Target, a histidine phosphatase family protein from a Gammaproteobacteria bacterium: MPTPRCTILFAYRRGAHTSGLRTAQSILRPHPRRPRRGRSAVRRITLVRHGHAAAHAEGGDFQRPLDGRGRREVAQTATAIRDRIGAPSLMLASSAVRTTQTATILRDRLSTPDTTLPLVFERSLYHADWSHLLEVLQASDDATPHLLLVGHNPGISELALRWSRHFPEYADFQGFGTAGWCSATFAAAATAAATADLSGLSVPIEAFFSPAPL

Starting binder, a 126-residue nanobody: QVQLVESGGGLVQAGDSLRLSCAASGRTSTLVAVAWFRQAPGKEREFVAAILLHNGRTYYADSVRGRFTISKDNAKNTVNLRMNSLKSEDTAIYYCAATTIIPTEKISLPEDYQYWGQGTQVTVSS

Here is the predicted structure of the unmutated complex.
């Protein structure tokens, strides 16, 4: 695994902050893979590794909670996401305790009085490999302009590496430490029947990679 | 705030089909799941079906699996419950519920749902 030193935002194209898209209008008018009407020109994906966690927990690895350092790390990452990217329109997270706590802190800090961020926990994301993470992301409606996923190494870092390899300024990025994060934009699908290609076979429009909280 | 309104209830005979609709208004962009619950006279409220809105995944109580279908209708901005092969045991008030957060292992728990409709009566006669 390469050693990450990811500090540069490669932003030759900037997506507008799209957290204002009302997914409730999407919910009642579902945004399956549909005609392009009402869709963003780009789709943003933000990946976050959970914060630092206690070494042990009664009940095993799944139950390991964030520690004090981890809670502080995640708060820093929330601030960085808000300031550099903006809030997501949907959050997904592994249901392990440490990822649940990470997602809850992110949701609390990224929500506004006018917008409470939707959050879904998925047990299948617990230690998911990169290909399952991709499958879950691809299954989401392209009309979701900014999706944030909280997960675990090594899979979450491996997916990010498939994106970062397209950007020479991130050649030293080798994955995430705790509460590390990235955000990348992808071209929206060309037809209503297709979804954006998130695999990293195509170059993302822009991306930012941070192996640690900023 | 989110408001939910159910429609489509009524009196039918055993073996008939019926379609319930749930319309949501207000700040519905924050919702992640919509579910149907039902409450028969003298019984506790029970889970019927749910749909995750971002990917369309569906969940069903064992008692209705294979007979009921939950779906979202983009053209009408609704979440629907198609109930086939109705039995007298399906007689209940049917409630639409929605929420902004669901632990995946608990999509069937009424206490995890933040918003509720007033209910619509379904009566299945022999």
């Amino acid at each position: 695994m390469p050693t990450p030193r990811c500090t540069i935002l490669f932003a030759y194209r900037r997506g507008a902050h799209t957290s204002g898209l009302r997914t409730a209008q999407s919910i009642l008018r579902p945004h399956p893979r549909r005609p392009r009407r009402g869709r963003s020109a780009v789709r943003r994906i933000t990946l976050v590794r959970h914060g630092h966690a206690a070494a042990h927990a009664e009940g095993g690895d799944f139950q390991r909670p964030l520690d004090g350092r981890g809670r502080r790390e995640v708060a820093q990452t929330a601030t960085a996401i808000r300031d550099r990217i903006g809030a997501p329109s949907l959050m997904l997270a592994s249901s392990a305790v440490r990822t649940t706590q990470t997602a809850t802190i992110l949701r609390d800090r990224l929500s506004t009085p006018d917008t409470t961020l939707p959050l879904v926990f998925e047990r299948s994301l617990y230690h998911a490999d990169w290909s399952h993470l991709l499958e879950v992301l691809q299954a989401s409606d392209d009309a979701t302009p900014h999706l944030l996923l909280v997960g675990h190494n090594p899979g979450i870092s491996e997916l990010a590496l498939r994106w970062s390899r397209h950007f020479p300024e991130y050649a030293d990025f080798q994955g995430f430490g705790t509460a590390g994060w990235c955000s990348a934009t992808f071209a929206a699908a060309a037809t209503a029947a297709a979804t954006a290609d998130l695999s990293g076979l195509s170059v993302p429009i822009e991306a930012f990679f941070s192996p640690a909280p900023l | 705030q989110v408001q939910l309104v159910e429609s489509g209830g009524g009196l039918v005979q055993a073996g008939d089909s019926l379609r319930l609709s749930c319309a949501a208004s207000g700040r519905t962009s924050t919702l992640v799941a919509v579910a149907w619950f039902r409450q028969a006279p003298g019984k506790e409220r029970e889970f019927v079906a749910a749909i995750l809105l971002h990917n369309g995944r569906t969940y069903y109580a064992d008692s209705v699996r294979g007979r009921f279908t939950i779906s979202k209708d983009n053209a009408k901005n609704t979440v629907n419950l198609r109930m086939n092969s109705l039995k007298s045991e399906d007689t209940a008030i049917y409630y639409c519920a929605a929420t902004t957060i669901i632990p995946t292992e608990k999509i069937s728990l009424p206490e995890d749902y933040q918003y509720w409709g007033q209910g619509t009566q379904v009566t299945v006669s022999s």

The site centers on a target strand, Leu119 to Glu122, and the loop leading into it from Asp114. Around these lie a hydrophobic patch at Leu90 and Leu92, a loop bearing Ser140 and Asp141, and the helical residues Arg107 and Arg123. The nanobody meets this surface with all three CDR loops. Numbering is sequential along each chain and follows no antibody scheme. Every swap is in the binder, and the first running best is the starting design. All structures and outcomes here are computed predictions, and none comes from an assay.

The first mutant, Thr28→Asp, changes a CDR1 residue with no consistent target contact. The swap is expected to hurt and is dropped. The complex cannot be modelled reliably, so contacts offer no explanation, though repulsion from nearby target Asp114 is one possibility.

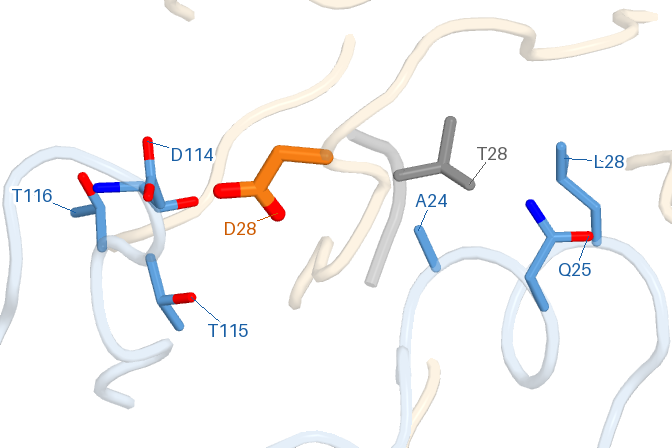
Thr28→Asp overlaid on the earlier pose near target Asp114, Thr115 and Thr116, with the old side chain gray, the new one orange and target residues blue. These views use one predicted model apiece and draw its polar contacts as dashes; the discussion ignores those that don't recur across predictions.

His54→Arg + Glu105→Gln alters CDR2 and CDR3. His54 rests against target Leu90, Leu92, Val120 and Ser140 and shares a backbone hydrogen bond with Asp141. Glu105 hydrogen-bonds to target Ser95 and forms a salt bridge with Arg123. The pair is expected to hurt badly and is set aside. Again no dependable pose emerges. Arginine may suit the hydrophobic patch poorly, and glutamine cannot form a salt bridge, but the two effects are not separated.

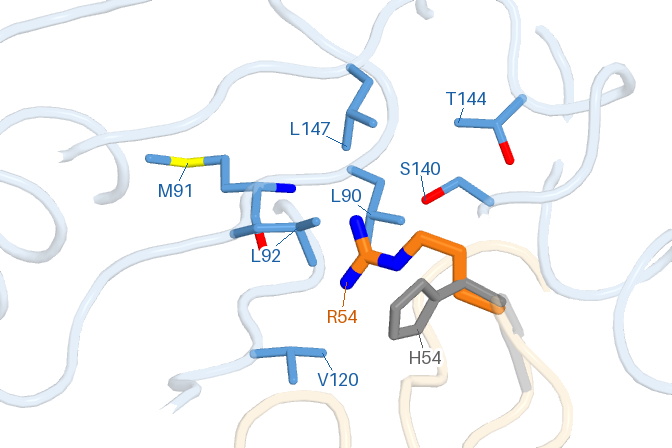
His54→Arg overlaid on the earlier pose among target Leu90, Leu92, Val120 and Ser140.

Ile101→Val + Ile102→Leu changes adjacent CDR3 residues. Ile101 lies against target Arg107, Leu119 and Phe121, while Ile102 only grazes Leu119, Val120 and Phe121. This mutant is expected to help greatly and becomes the running best. The binder repositions, with Val101 on target Leu119 and the Leu102 backbone hydrogen-bonded to those of Leu119 and Phe121. Binder Thr104 also pairs with the Phe121 backbone, Pro103 meets that ring, and Lys72 gains a salt bridge to target Asp141. Better pairing of CDR3 with the target strand is the likely benefit, though neither swap can be credited alone.

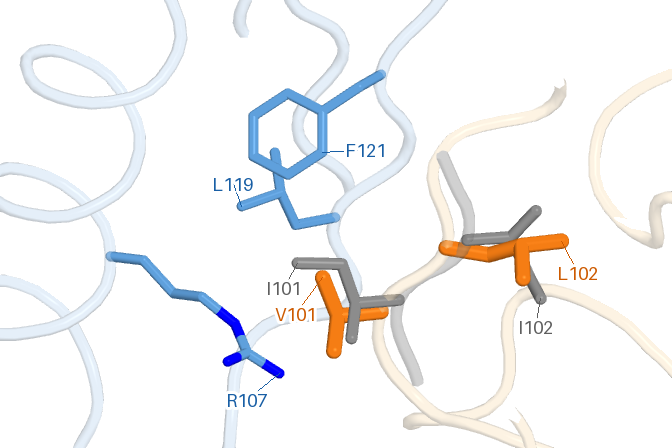
Ile101→Val + Ile102→Leu beside target Arg107, Leu119 and Phe121, with the old binder overlaid on the new pose.

Leu102→Tyr replaces the residue now paired with the backbone of target Leu119 and Phe121. It is expected to hurt severely, so leucine stays. The pairing survives in a shifted pose, and binder Val101 even gains contact with target Phe121. The contacts do not explain the loss, although a bulky ring may be hard to accommodate here.

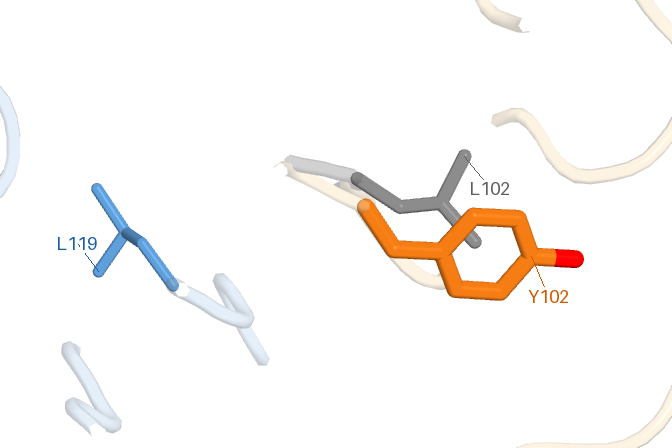
Leu102→Tyr beside target Leu119.

In Pro103→Asp, the outgoing CDR3 proline sits against target Phe121. The swap is expected to help and joins the running best. Asp103 still touches Phe121, and as the pose adjusts, the backbone of binder Thr100 gains a hydrogen bond to target Arg107 and binder Glu105 regains its salt bridge with Arg123. Removing the rigid proline may let the loop settle more favorably.

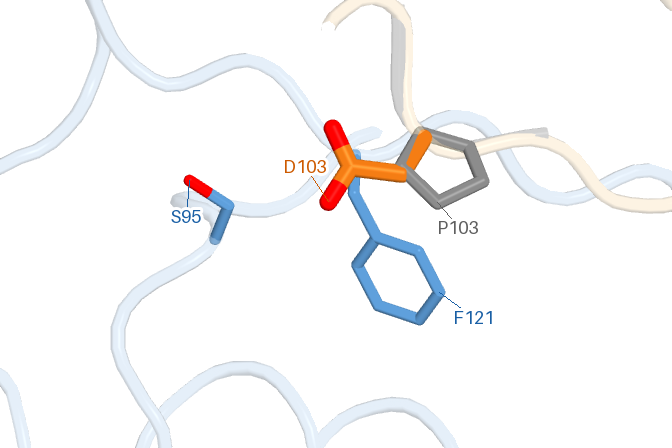
Pro103→Asp near target Ser95 and Phe121.

Asp103→Phe + Thr104→Gln replaces that aspartate on target Phe121 and a threonine that hydrogen-bonds to Glu122 and the Phe121 backbone. Little change is expected, and the running best stands. Phe103 spreads over target Ser95, Thr100 and Phe121. Gln104 keeps the backbone pairing and touches Glu122 but lacks the threonine's side-chain hydrogen bonds, and binder Glu105 leaves target Arg123. Added packing may offset the lost polar contacts.

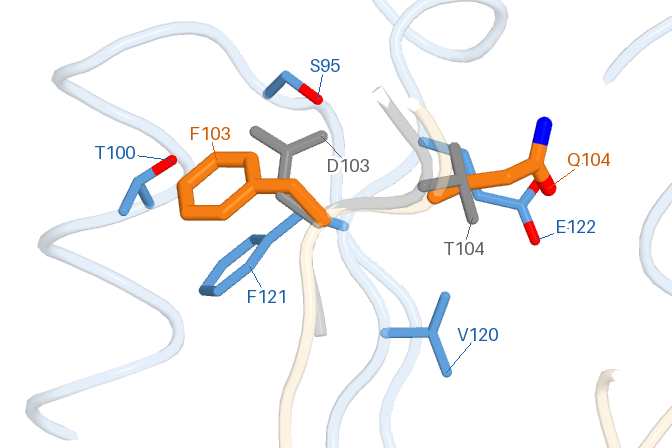
Asp103→Phe + Thr104→Gln among target Ser95, Thr100, Phe121 and Glu122.

Arg27→His shortens a CDR1 side chain that leans on target Asp114 and hydrogen-bonds to its backbone. The swap is expected to be neutral and is not kept. His27 only brushes Asp114, which suggests that this contact contributes little.

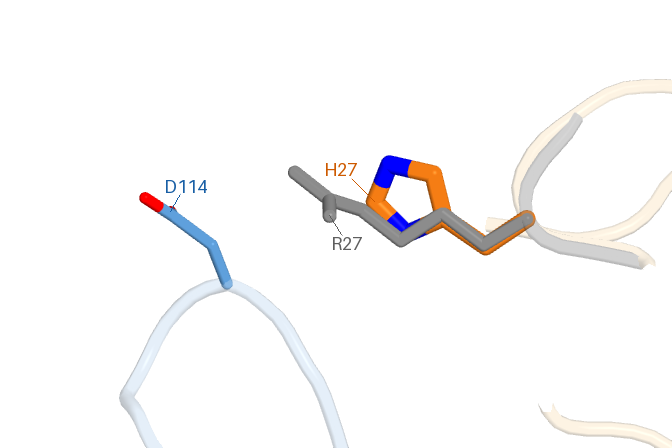
Arg27→His beside target Asp114, with the old binder overlaid on the new pose.

Leu52→Pro + His54→Phe changes two CDR2 residues, one skimming target Glu122 and the other covering the Leu90 and Leu92 patch. Together they are expected to hurt, and neither is retained. Phe54 reproduces the histidine's contacts, while Pro52 makes no lasting ones. In the altered pose, target Arg107 loses its contact with binder Val101 and its hydrogen bond to the binder's Thr100 backbone. Proline may distort CDR2, but the phenylalanine could also be responsible.

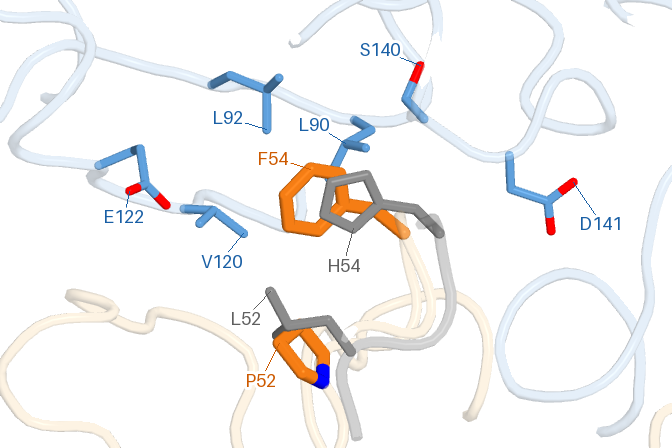
Leu52→Pro + His54→Phe near target Leu90, Leu92, Val120, Glu122 and Asp141.

Thr100→Val removes the hydroxyl from a CDR3 residue that hydrogen-bonds to target Arg107 through both side chain and backbone, and pairs with the Leu119 backbone. No real difference is expected, so threonine remains. Val100 keeps only the Leu119 pairing, and binder Val32 slips off Leu119. The bonds to Arg107 therefore appear dispensable when a side chain of similar size takes over.

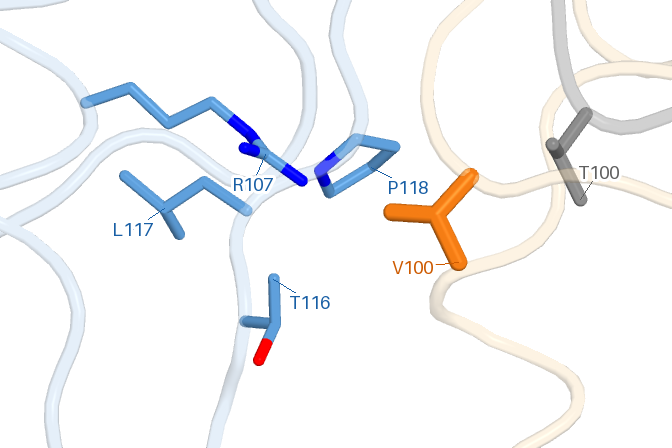
Thr100→Val near target Arg107, Thr116, Leu117 and Pro118.

Ser29→Asn + Leu102→Met combines a CDR1 position in faint contact with target Pro118 and the leucine paired with the target strand. The mutant is expected to neither help nor hurt and is not adopted. Both new residues keep the old contacts, although the backbone of binder Thr100 loses its bond to target Arg107. Flexible methionine seems compatible with the strand pairing.

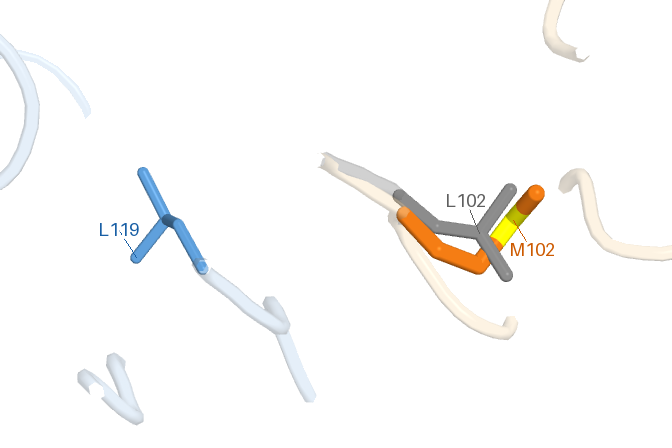
Leu102→Met beside target Leu119.

Val101→Pro + Asp103→Gly replaces a valine that, in the running best, contacts target Arg107, Leu119 and Phe121, and the aspartate lying on Phe121. A large loss is expected, and both swaps are discarded. Pro101 touches only Leu119, and Gly103 scarcely reaches Phe121. Binder Thr30 gains contact with target Thr116, but binder Thr100 loses its backbone bonds to Arg107 and Leu119. Proline and glycine both tend to disfavor strands, so either could unsettle the pairing.

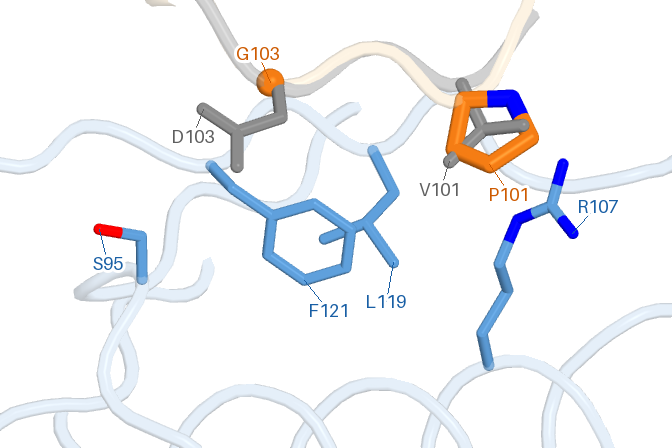
Val101→Pro + Asp103→Gly among target Ser95, Arg107, Leu119 and Phe121.

Val101→Met lengthens the side chain facing target Arg107, Leu119 and Phe121. It is expected to make little difference, and valine is retained. Met101 reaches the same residues from a shifted pose, suggesting that this spot accepts nonaromatic hydrophobic side chains of different lengths.

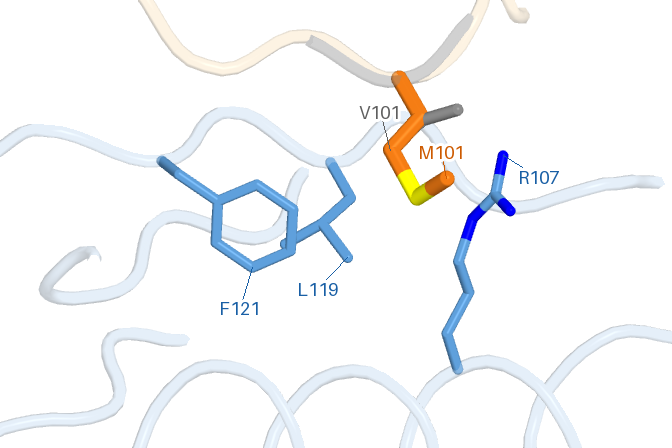
Val101→Met against target Arg107, Leu119 and Phe121.

His54→Lys + Thr100→Trp exchanges the ring on the target's hydrophobic patch and the threonine bonded to target Arg107 and Leu119. The combination is expected to hurt greatly and is rejected. Lys54 keeps the backbone bond to target Asp141 but packs only against Leu90. Trp100 retains the Leu119 pairing and lies on target Arg107 and Thr116, without hydrogen-bonding to Arg107. Binder Val32 loses target Leu119, and binder Val101 loses Arg107. Poor coverage of the patch, crowding by tryptophan, or both may be the cause.

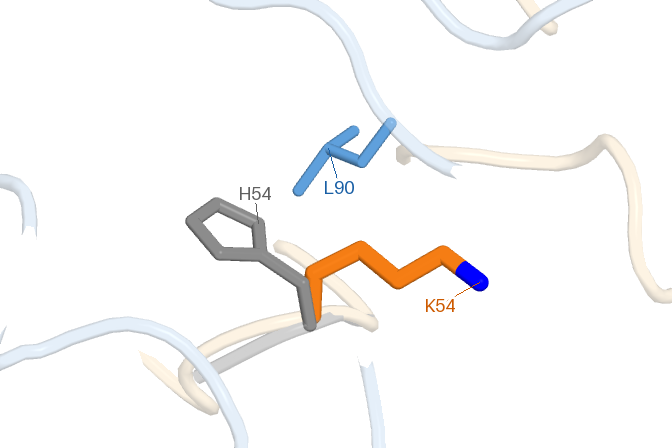
His54→Lys beside target Leu90, with the old binder overlaid on the new pose.

Leu52→Tyr + Val101→Trp enlarges the leucine that skims target Glu122 and the valine on Arg107, Leu119 and Phe121. This pair is expected to hurt substantially, leaving the running best in place. Tyr52 reaches target Val120, and Trp101 contacts Leu119 and Phe121 but not Arg107. Meanwhile, binder His54 loses target Leu92 and Val120, and binder Val32 loses Leu119. One or both rings probably push the binder out of position.

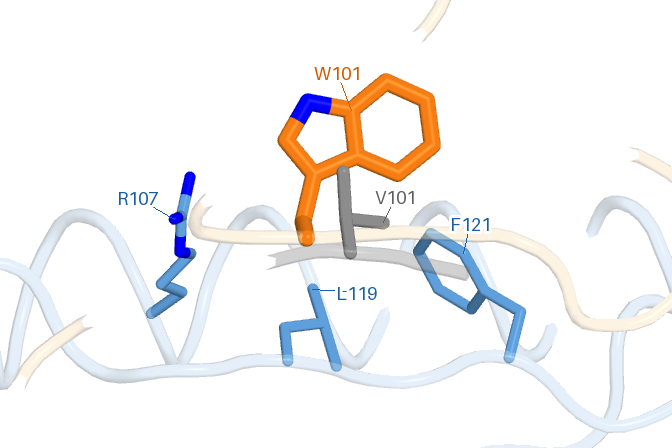
Val101→Trp near target Arg107, Leu119 and Phe121.

Leu102→Val shrinks the residue paired with target Leu119 and Phe121. The expected effect is negligible, and leucine is kept. Val102 preserves the backbone bonds and adds contact with target Val120 as the pose moves, consistent with a position that tolerates several modest hydrophobic side chains.

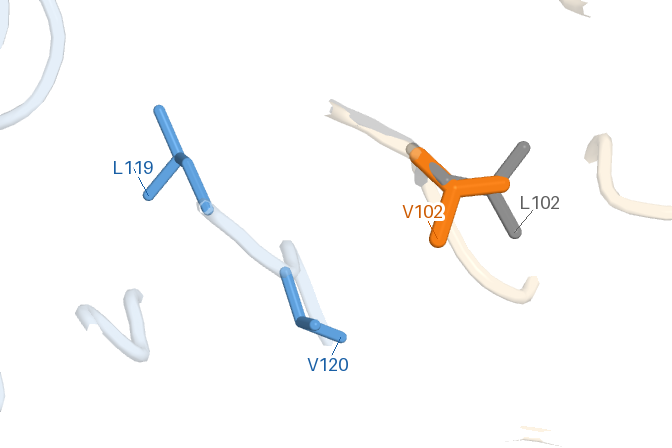
Leu102→Val beside target Leu119 and Val120, with the old binder overlaid on the new pose.

The best design overall carries Ile101→Val + Ile102→Leu + Pro103→Asp. It is predicted to be far better than the start, with a confidently modelled interface.

Final binder: QVQLVESGGGLVQAGDSLRLSCAASGRTSTLVAVAWFRQAPGKEREFVAAILLHNGRTYYADSVRGRFTISKDNAKNTVNLRMNSLKSEDTAIYYCAATTVLDTEKISLPEDYQYWGQGTQVTVSS

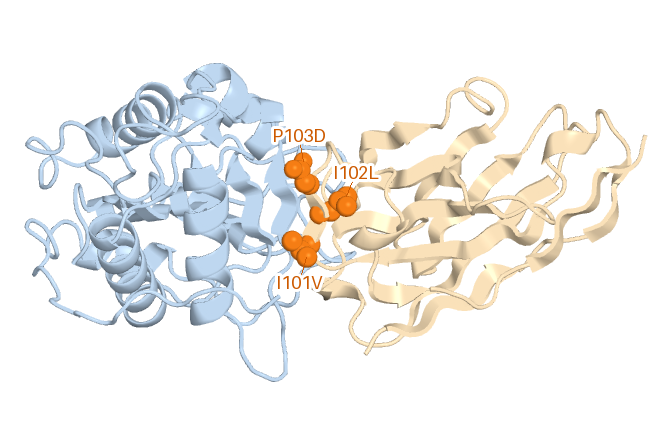
The whole final complex, with the target pale blue, the binder pale orange and side chains that differ from the start as orange spheres.

For this target, the predictions favor a CDR3 that runs along the exposed strand, with the backbones of binder residues 100, 102 and 104 bonded to target Leu119 and Phe121. Threonine or valine suits binder position 100, valine or methionine 101, and leucine, valine or methionine 102. Aspartate is preferred to proline at 103, where phenylalanine is also tolerated alongside Gln104.

Around this core, binder His54 covers target Leu90, Leu92 and Val120, and binder Val32 packs against Pro118, Leu119 and Val120. Binder Glu105 and Arg57 form salt bridges with target Arg123 and Glu122, respectively. These contacts are reasonable to keep, though none is tested alone, while binder Arg27 appears replaceable.

The predictions disfavor tyrosine at binder position 102 and, in the starting design, aspartate at 28. On the weaker evidence of paired swaps, they also argue against long cationic side chains at 54, tryptophan at 100 or 101, proline at 52 or 101, tyrosine at 52 and glycine at 103.